# Side-chain substitutions in a four-helix minibinder against uS17c

The target was the small ribosomal subunit protein uS17c from Magnoliopsida (flowering plants).

Target sequence: MKPVIGMVVSNKMQKSVVVAVDHLFHHKLYNRYVKRTSKFMAHDENNECNIGDRVRLDPSRPLSKRKHWVVAEILKKARIYVPPSAKSSESSTNA

Starting binder sequence: GDEERIERLIFRSLDIIDMIQDEESDRIEKRLERRLLRVLLRIRRIVKRSNLSKKRKRKFVRLFDLIEIIEEEGEVMPHIQMEIIQAFQVILN

Modelled complex:
């Protein structure tokens, strides 16, 4: 099984996060790509995940009725998102 | 043709997996799992009866292994759902 990687979209419950995992499919007959999103509830033992974090999930025994995954690793912490219209005069630095 | 039928059934299977992932009732979830298995079995039947090349049929081997696991376990565990999704990506991409 390939690694399951997604983005945290909710962390409202203690030790639990909801992770969105995107899947890209080539719809060959129509020559276009279709994106499907699965949402999984995952265990976050230390409450370390924030919305927007990119995480790797491992499968687990059912920890609850809906929680069958564990956050194995935070691959990238979310940056503070500032919409383009909301940014101040300061340009982002890419050097 | 057979590729079109297979593609439609794959996307139907993805829709059923989405419904399973959102379902809170165990009874309804079990019914959706049985429906998913029936669609997967139909994909297998089409592929096995088709004139698809040997190379093309090999892309379905993992999906067929997953069908056997589902039949043995009597349920579609979340990691199996993800493996099905990944098998479909191999078939389509």
């Amino acid at each position: 099984m390939k690694p399951v990687i997604g983005m945290v979209v909710s962390n409202k419950m203690q030790k639990s996060v909801v992770v969105a995992v995107d899947h890209l499919f080539h719809h060959k007959l129509y020559n276009r790509y279709v994106k499907r999103t699965s949402k999984f509830m995952a265990h976050d033992e230390n409450n370390e995940c924030n919305i927007g974090d990119r995480v790797r999930l491992d499968p687990s025994r059912p920890l609850s009725k809906r929680k069958h995954w564990v956050v194995a690793e935070i691959l990238k912490k979310a940056r503070i998102y500032v919409p383009p219209s909301a940014k101040s005069s300061e340009s982002s630095t890419n050097a | 043709g057979d590729e079109e039928r297979i593609e439609r059934l794959i996307f139907r299977s993805l829709d059923i997996i989405d419904m399973i992932q959102d379902e809170e009732s165990d009874r309804i979830e079990k019914r959706l799992e049985r429906r998913l298995l029936r669609v997967l079995l139909r994909i297998r039947r089409i592929v096995k009866r088709s004139n698809l090349s040997k190379k093309r049929k090999r892309k379905f081997v993992r999906l067929f292994d997953l069908i056997e696991i589902i039949e043995e376990e009597g349920e579609v565990m979340p990691h199996i759902q993800m493996e099905i999704i990944q098998a479909f990506q191999v078939i389509l991409n």

All structures and binding effects described here were computed, and none was measured in the laboratory.

## Helices 1 and 4 across the target strands

The first variant joined E4A + L14Y, both in helix 1 of the binder. The predicted verdict was a severely impaired binder, and the starting design remained the running best. Glu4 had packed against target Leu29, and Leu14 against target Phe25. With both substitutions the model no longer placed the binder reliably, so neither new contact could be read. Tyrosine is bulkier than leucine and carries a polar hydroxyl, which may have suited the Phe25 site poorly, but the pair cannot be separated.

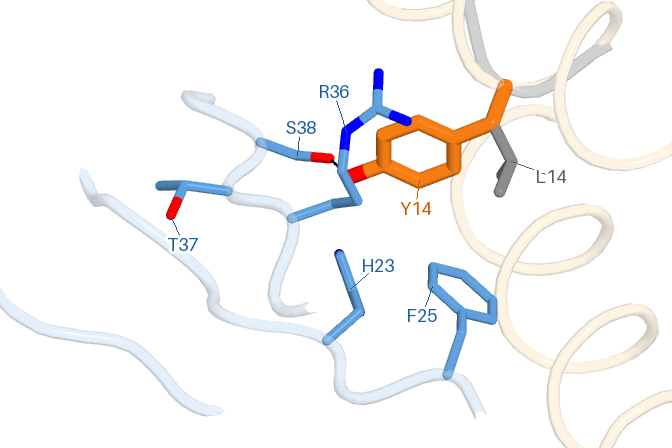
L14Y, with the old side chain in gray, the new one in orange and target residues His23, Phe25, Arg36, Thr37 and Ser38 in blue. In every panel, a dashed line is a polar contact in that particular model; only those that persist from model to model count as bonds in the text.

The next variant was E7K + Q86E, one substitution in helix 1 and one in helix 4. According to the structural model, it decreased binding to the target by a large margin, and it was not kept. Glu7 had hydrogen-bonded to target His27 and to the backbone of Lys28, while also packing on His27 and Leu29. Gln86 had packed on target Lys2 and hydrogen-bonded to its backbone. No dependable placement survived the change. Lysine at position 7 put a positive charge near Lys28, a plausible source of repulsion, although the share of Q86E is unknown.

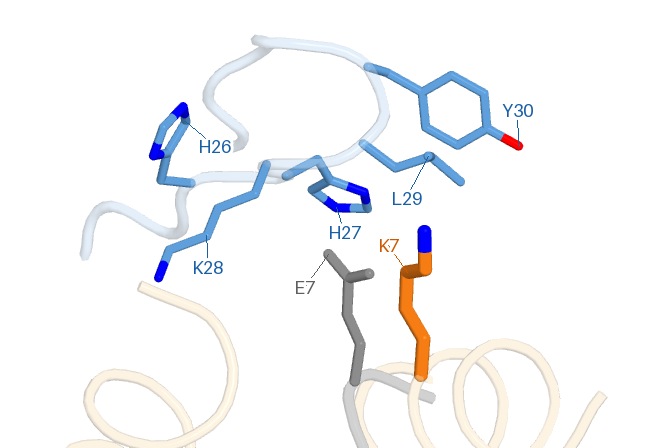
E7K, with target residues His26, His27, Lys28, Leu29 and Tyr30.

F11L + L92F exchanged the two hydrophobic residue types between helix 1 and helix 4. Predicted affinity stood clearly below that of the running best, which was retained. Phe11 had packed on target Phe25, His27 and Val34; Leu11 made only slight contact with Val34 and Arg36. Phe92 kept the Phe25 contact of Leu92 and added His27. Elsewhere, Leu14 gained Arg36 and Glu24 gained Arg66, but Glu7 lost its bond to the Lys28 backbone, and Asn93 lost both its bond to the Leu24 backbone and its packing on Phe25. The smaller, non-aromatic Leu11 probably filled its site less well.

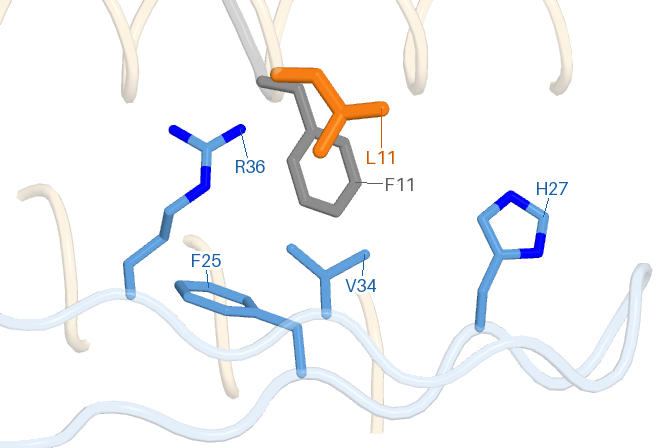
F11L, with target residues Phe25, His27, Val34 and Arg36.

D18E + L92M again paired helix 1 with helix 4. The predicted verdict was an improved binder, by a plain margin, and the variant became the running best. Glu18 preserved the salt bridge that Asp18 had made with target Arg36, and Met92 still packed on Phe25. Around them, Leu14 gained packing on Arg36, Met82 exchanged Met1 for Val21, and Gln21 exchanged its hydrogen bond to Ser38 for one to the Lys39 backbone. Asn93 lost its packing on Phe25. Both new side chains are longer and more flexible than the old ones, which may have eased these adjustments; the gain belongs to the pair.

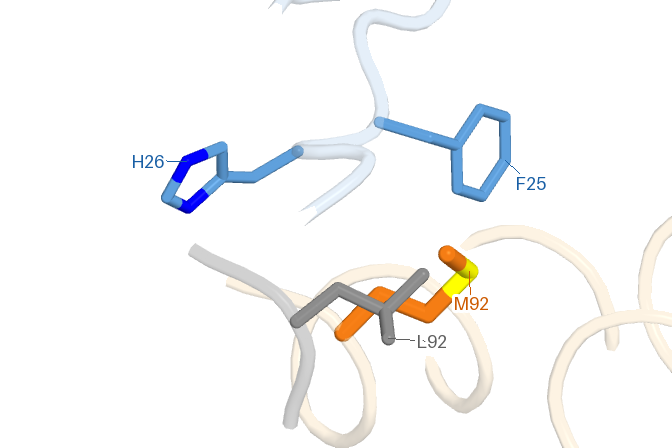
L92M, with target residues Phe25 and His26.

## The C-terminal residue, helix 4 and the first loop

N93W replaced the binder's final residue. According to the structural model, the substitution decreased binding to the target, and it was set aside. The side chain of Asn93 had hydrogen-bonded to the backbones of target Leu24 and His26. Trp93 packed on His26 but made neither bond. Phe11 also lost its contact with His27, while Pro78 gained one with Arg66. The added aromatic surface apparently did not repay the lost polar contacts.

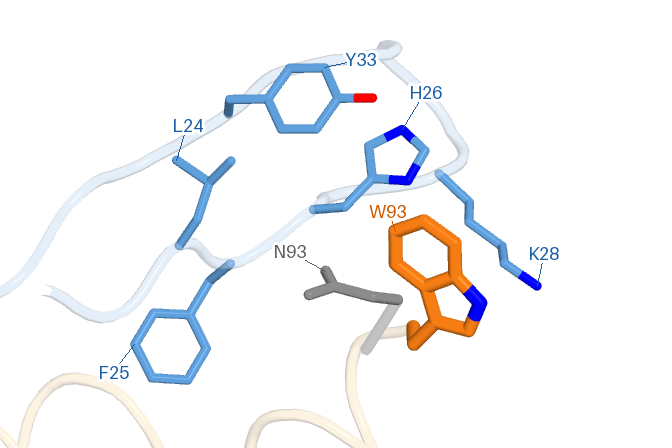
N93W, with target residues Leu24, Phe25, His26, Lys28 and Tyr33.

E83V removed a negative charge from helix 4. Predicted affinity stood level with that of the running best, which was left unchanged. Glu83 had packed on target Met1, and Val83 did the same. Methionine is uncharged and nonpolar, so a small hydrophobic side chain could plausibly replace the glutamate there without penalty.

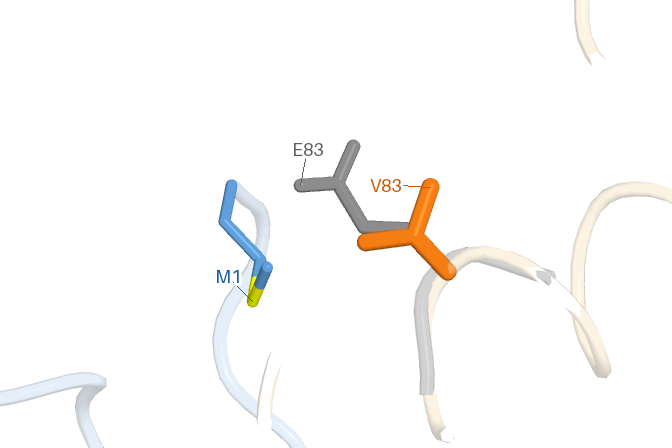
E83V, with target residue Met1.

E23Y lay in the loop between helices 1 and 2. The predicted verdict was an equivalent binder, and the substitution was not carried forward. Glu23 had only grazed target Arg66, whereas at Tyr23 the binder's backbone formed a hydrogen bond to that arginine. Because the new bond came from the backbone, it says little about the tyrosine side chain itself.

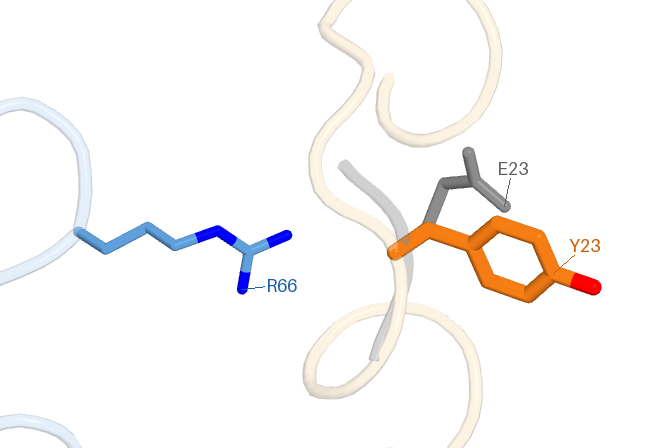
E23Y, with target residue Arg66.

M82F + F88L changed two hydrophobic residues of helix 4. According to the structural model, the pair left binding to the target unaffected, and the running best stood. Met82 had packed on target Val4, Val21, His23, Phe40 and Trp69; Phe82 kept all of these except Val21. Residue 88 made only marginal contact with Phe25 before and after. Gln89 gained packing on His23, and Glu83 lost Met1. Either a flexible or an aromatic hydrophobic side chain seemed able to serve this largely hydrophobic and aromatic patch.

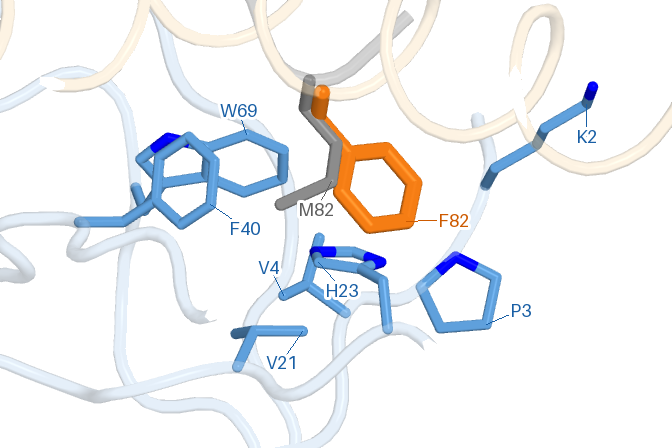
M82F, with target residues Lys2, Pro3, Val4, Val21, His23, Phe40 and Trp69.

## Phe11, Leu14 and their neighbors

F11L + E24M combined a helix 1 substitution with one in the following loop. Predicted affinity stood below that of the running best, by a plain margin, and the variant was dropped. Phe11 had packed on target Phe25, His27 and Val34, but Leu11 only grazed His27 and Arg36. Residue 24 remained peripheral, with Met24 brushing Lys65 and Arg66 where Glu24 had brushed Arg66 alone. Phe88 gained packing on Phe25. The loss of aromatic bulk at position 11 is the likelier cause, though the pair does not prove it.

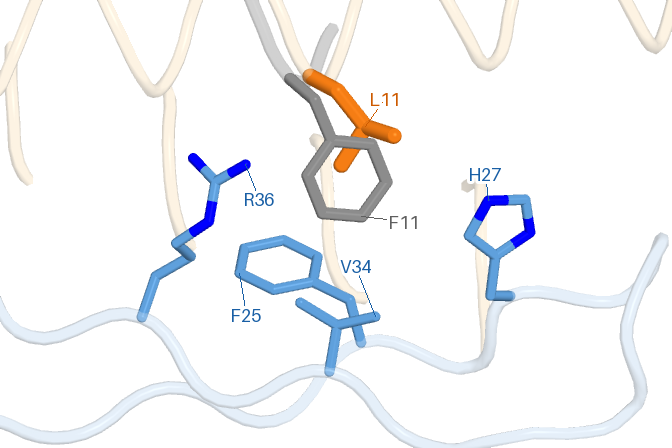
F11L in the variant that also carried E24M, with target residues Phe25, His27, Val34 and Arg36.

L14N + Q89Y altered one residue in each of helices 1 and 4. The predicted verdict was a severely impaired binder, so the running best was kept. Leu14 had packed on target Phe25 and Arg36; Gln89 had packed on Phe25 and hydrogen-bonded to the Leu24 backbone. The model gave no trustworthy placement for the new pair. A polar asparagine beside Phe25 and a bulky tyrosine nearby were both plausible liabilities, and this variant could not rank them.

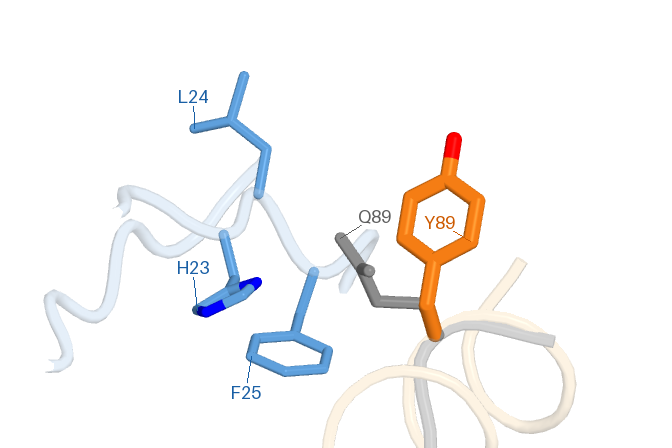
Q89Y, with target residues His23, Leu24 and Phe25.

F11L was then modelled alone. According to the structural model, it decreased binding to the target, and Phe11 was retained. Firm packing on target Phe25, His27 and Val34 again gave way to slight contact with His27 and Arg36. With no second substitution present, the plain loss could be assigned to position 11, where leucine probably offered too little aromatic surface.

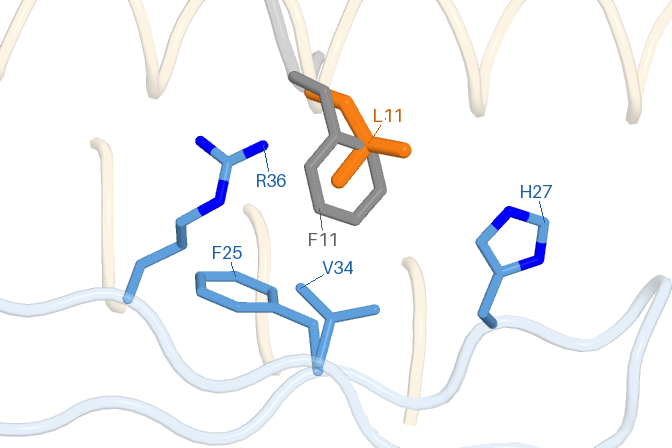
F11L alone, with target residues Phe25, His27, Val34 and Arg36.

## Contacts with Lys65 and Lys2

D26Y + Q86W involved helix 2 and helix 4. Predicted affinity stood level with that of the running best, and neither substitution was adopted. Asp26 had formed a salt bridge with target Lys65 as well as packing on it; Tyr26 kept only the packing. Trp86 gave up Gln86's hydrogen bond to the Lys2 backbone, still packed on Lys2 and added Val4. Glu83 lost Met1. Extra hydrophobic contact may have offset the lost polar ones, but two opposing effects could also be hidden within the pair.

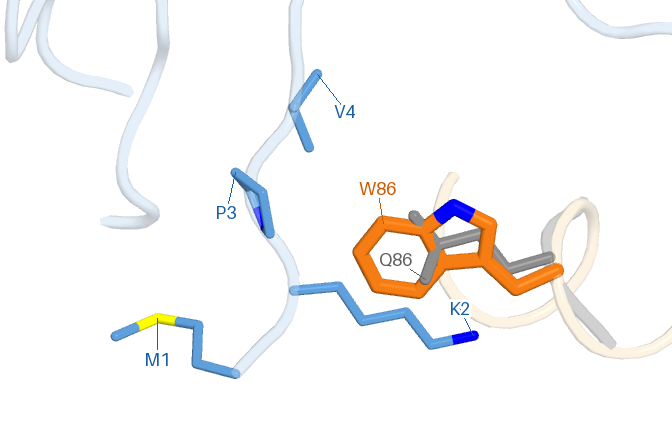
Q86W, with target residues Met1, Lys2, Pro3 and Val4.

## Leu14 beside Phe25 and Arg36

L14T tested a smaller, partly polar side chain in helix 1. The predicted verdict was an impaired binder, by a plain margin, and Leu14 was kept. Leu14 had packed on target Phe25 and Arg36, whereas Thr14 held only Phe25. Gln21 also returned from the Lys39 backbone to a hydrogen bond with Ser38. Threonine's smaller hydrophobic surface probably weakened this contact.

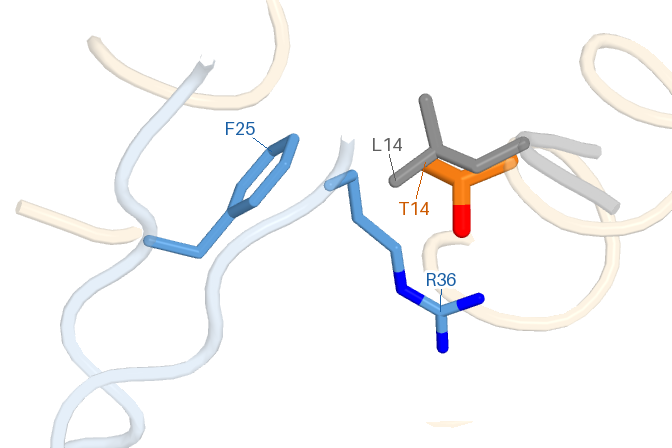
L14T, with target residues Phe25 and Arg36.

L14N placed a fully polar side chain at the same position. According to the structural model, it decreased binding to the target, and the running best remained in place. Asn14 packed on Phe25 but lost Arg36, and Gln21 made the same switch to Ser38. Pro78 gained Trp69, while Met77 lost His68. Asparagine's polarity was probably unfavorable beside Phe25. The loss was nevertheless smaller than for L14N + Q89Y, so Q89Y, alone or in combination, appeared to add to the damage.

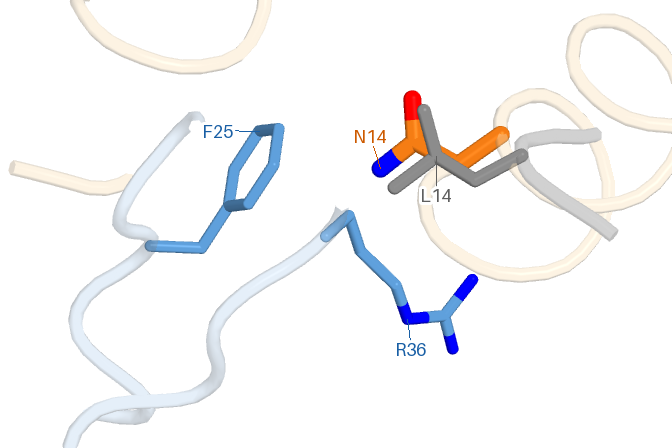
L14N, with target residues Phe25 and Arg36.

## Helix 4 near Lys2 and His23

I20A + Q89E changed helix 1 and helix 4. Predicted affinity stood above that of the running best, by a plain margin, and the variant replaced it. Ile20 had made no steady target contact, and Ala20 only grazed Arg66. Glu89 lost Gln89's hydrogen bond to the Leu24 backbone but kept its packing on Phe25. It also gained a salt bridge with Lys2, plus a hydrogen bond to and packing on His23. The negative charge near Lys2 is the more visible explanation, although I20A was not isolated.

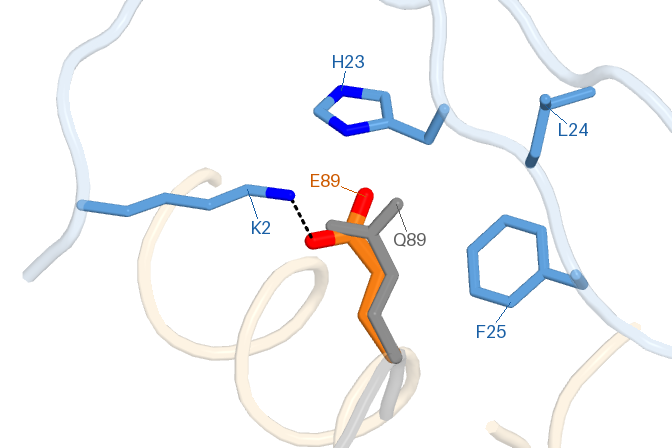
Q89E, with target residues Lys2, His23, Leu24 and Phe25.

E89D + N93D shortened one acidic side chain and introduced another at the chain end. The predicted verdict was an impaired binder, and the variant was rejected. Asp89 kept the salt bridge with target Lys2 but lost His23 and Phe25. Asp93 lost Asn93's bonds to the backbones of Leu24 and His26 and merely grazed Lys28. Glu7 gained a bond to the Leu29 backbone. Aspartate was probably too short to hold all of Glu89's contacts, but N93D may have contributed equally.

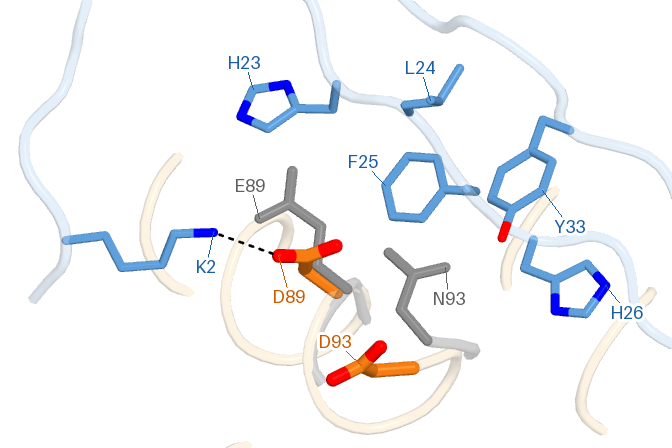
E89D + N93D, with target residues Lys2, His23, Leu24, Phe25, His26 and Tyr33.

E18D + E89D shortened two glutamates, in helices 1 and 4. According to the structural model, the pair strongly decreased binding to the target, and both glutamates stayed. Asp18 retained the salt bridge with Arg36. Asp89 retained the one with Lys2 but again lost His23 and Phe25, while Asn93 gained Phe25. Lost reach at position 89 offers a partial reason; the listed contacts do not account for the size of the drop.

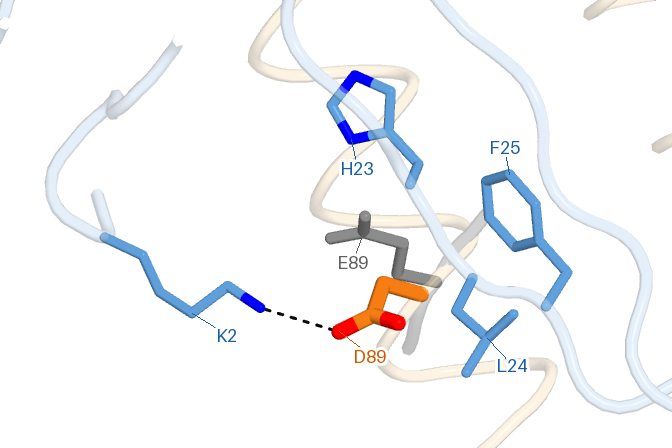
E89D in the variant that also carried E18D, with target residues Lys2, His23, Leu24 and Phe25.

## Arg36 and His68

E18D + K30E joined helix 1 to a residue of helix 2 that had no steady target contact. Predicted affinity stood far below that of the running best, which was retained. Asp18 still bridged to target Arg36, and Glu30 touched nothing steadily. Gln21 lost its packing on Ser38 and Lys39, while Gln86 gained packing on Lys2. These modest changes do not explain so large a loss, and the two substitutions remain unseparated.

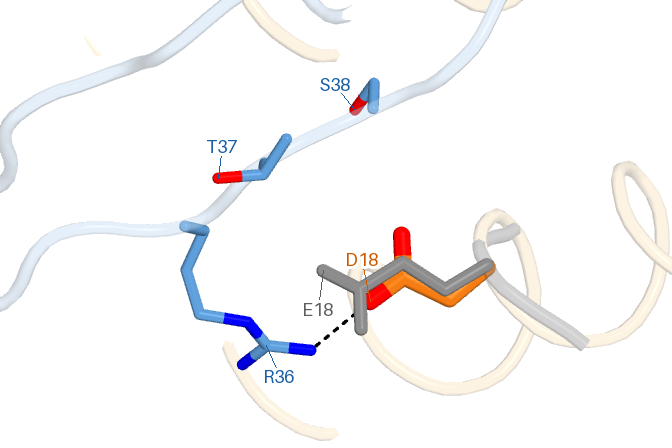
E18D, with target residues Arg36, Thr37 and Ser38.

M77N replaced a hydrophobic loop residue just before helix 4. The predicted verdict was an improved binder, by a plain margin, and the substitution was carried forward. Asn77 packed on target His68, as Met77 had. His79 gained packing on Pro59, and Gln86 on Lys2. A polar side chain may suit the polar ring of His68, but the contacts explain the gain only in part.

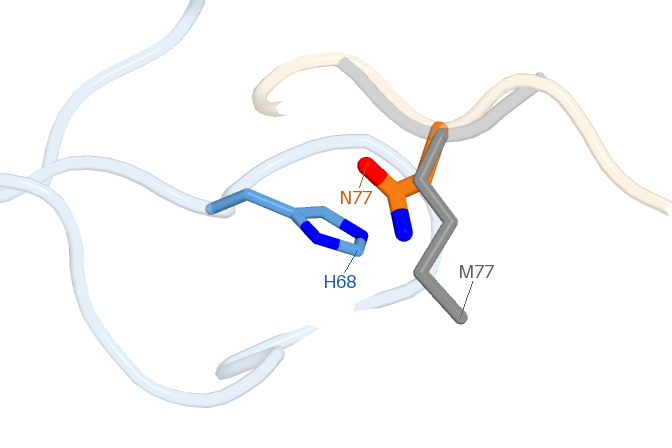
M77N, with target residue His68.

## The resulting interface

The overall best design carried D18E, I20A, M77N, Q89E and L92M, and its predicted binding was far better than that of the starting design.

Final binder sequence: GDEERIERLIFRSLDIIEMAQDEESDRIEKRLERRLLRVLLRIRRIVKRSNLSKKRKRKFVRLFDLIEIIEEEGEVNPHIQMEIIQAFEVIMN

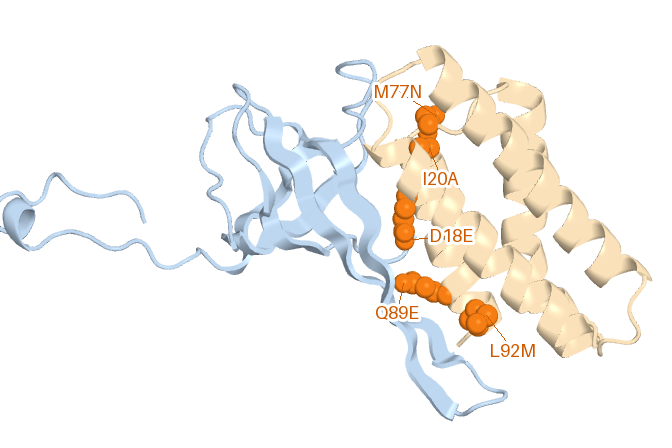
The whole final complex, with the target in pale blue, the binder in pale orange and the side chains that differ from the start as orange spheres.

## What uS17c wants from a binder

The predictions favored a hydrophobic center bordered by acidic and hydrogen-bonding side chains. At position 11, phenylalanine was needed against target Phe25 and Val34; leucine failed alone and in both pairs. Position 14 favored leucine, since threonine and asparagine each weakened binding and tyrosine fared badly within a pair. Position 82 accepted methionine or, in a pair, phenylalanine.

Among the polar contacts, Asn93 was best kept for its bonds to the target backbone. Glutamate at position 89 reached Lys2, His23 and Phe25 together, and aspartate there lost part of that set. Glutamate was also favored at position 18, facing Arg36, but every test there was paired and the salt bridge survived in all of them. Asparagine at position 77 was supported by a single, isolated substitution.

Positions 23 and 83 were tolerant, and 26 and 86 appeared so as a pair. The predictions advise against polar or undersized residues facing Phe25, and caution against added positive charge near Lys28. Binder residues Arg56 and Lys59 already lie close to that lysine, and changes there remain untested.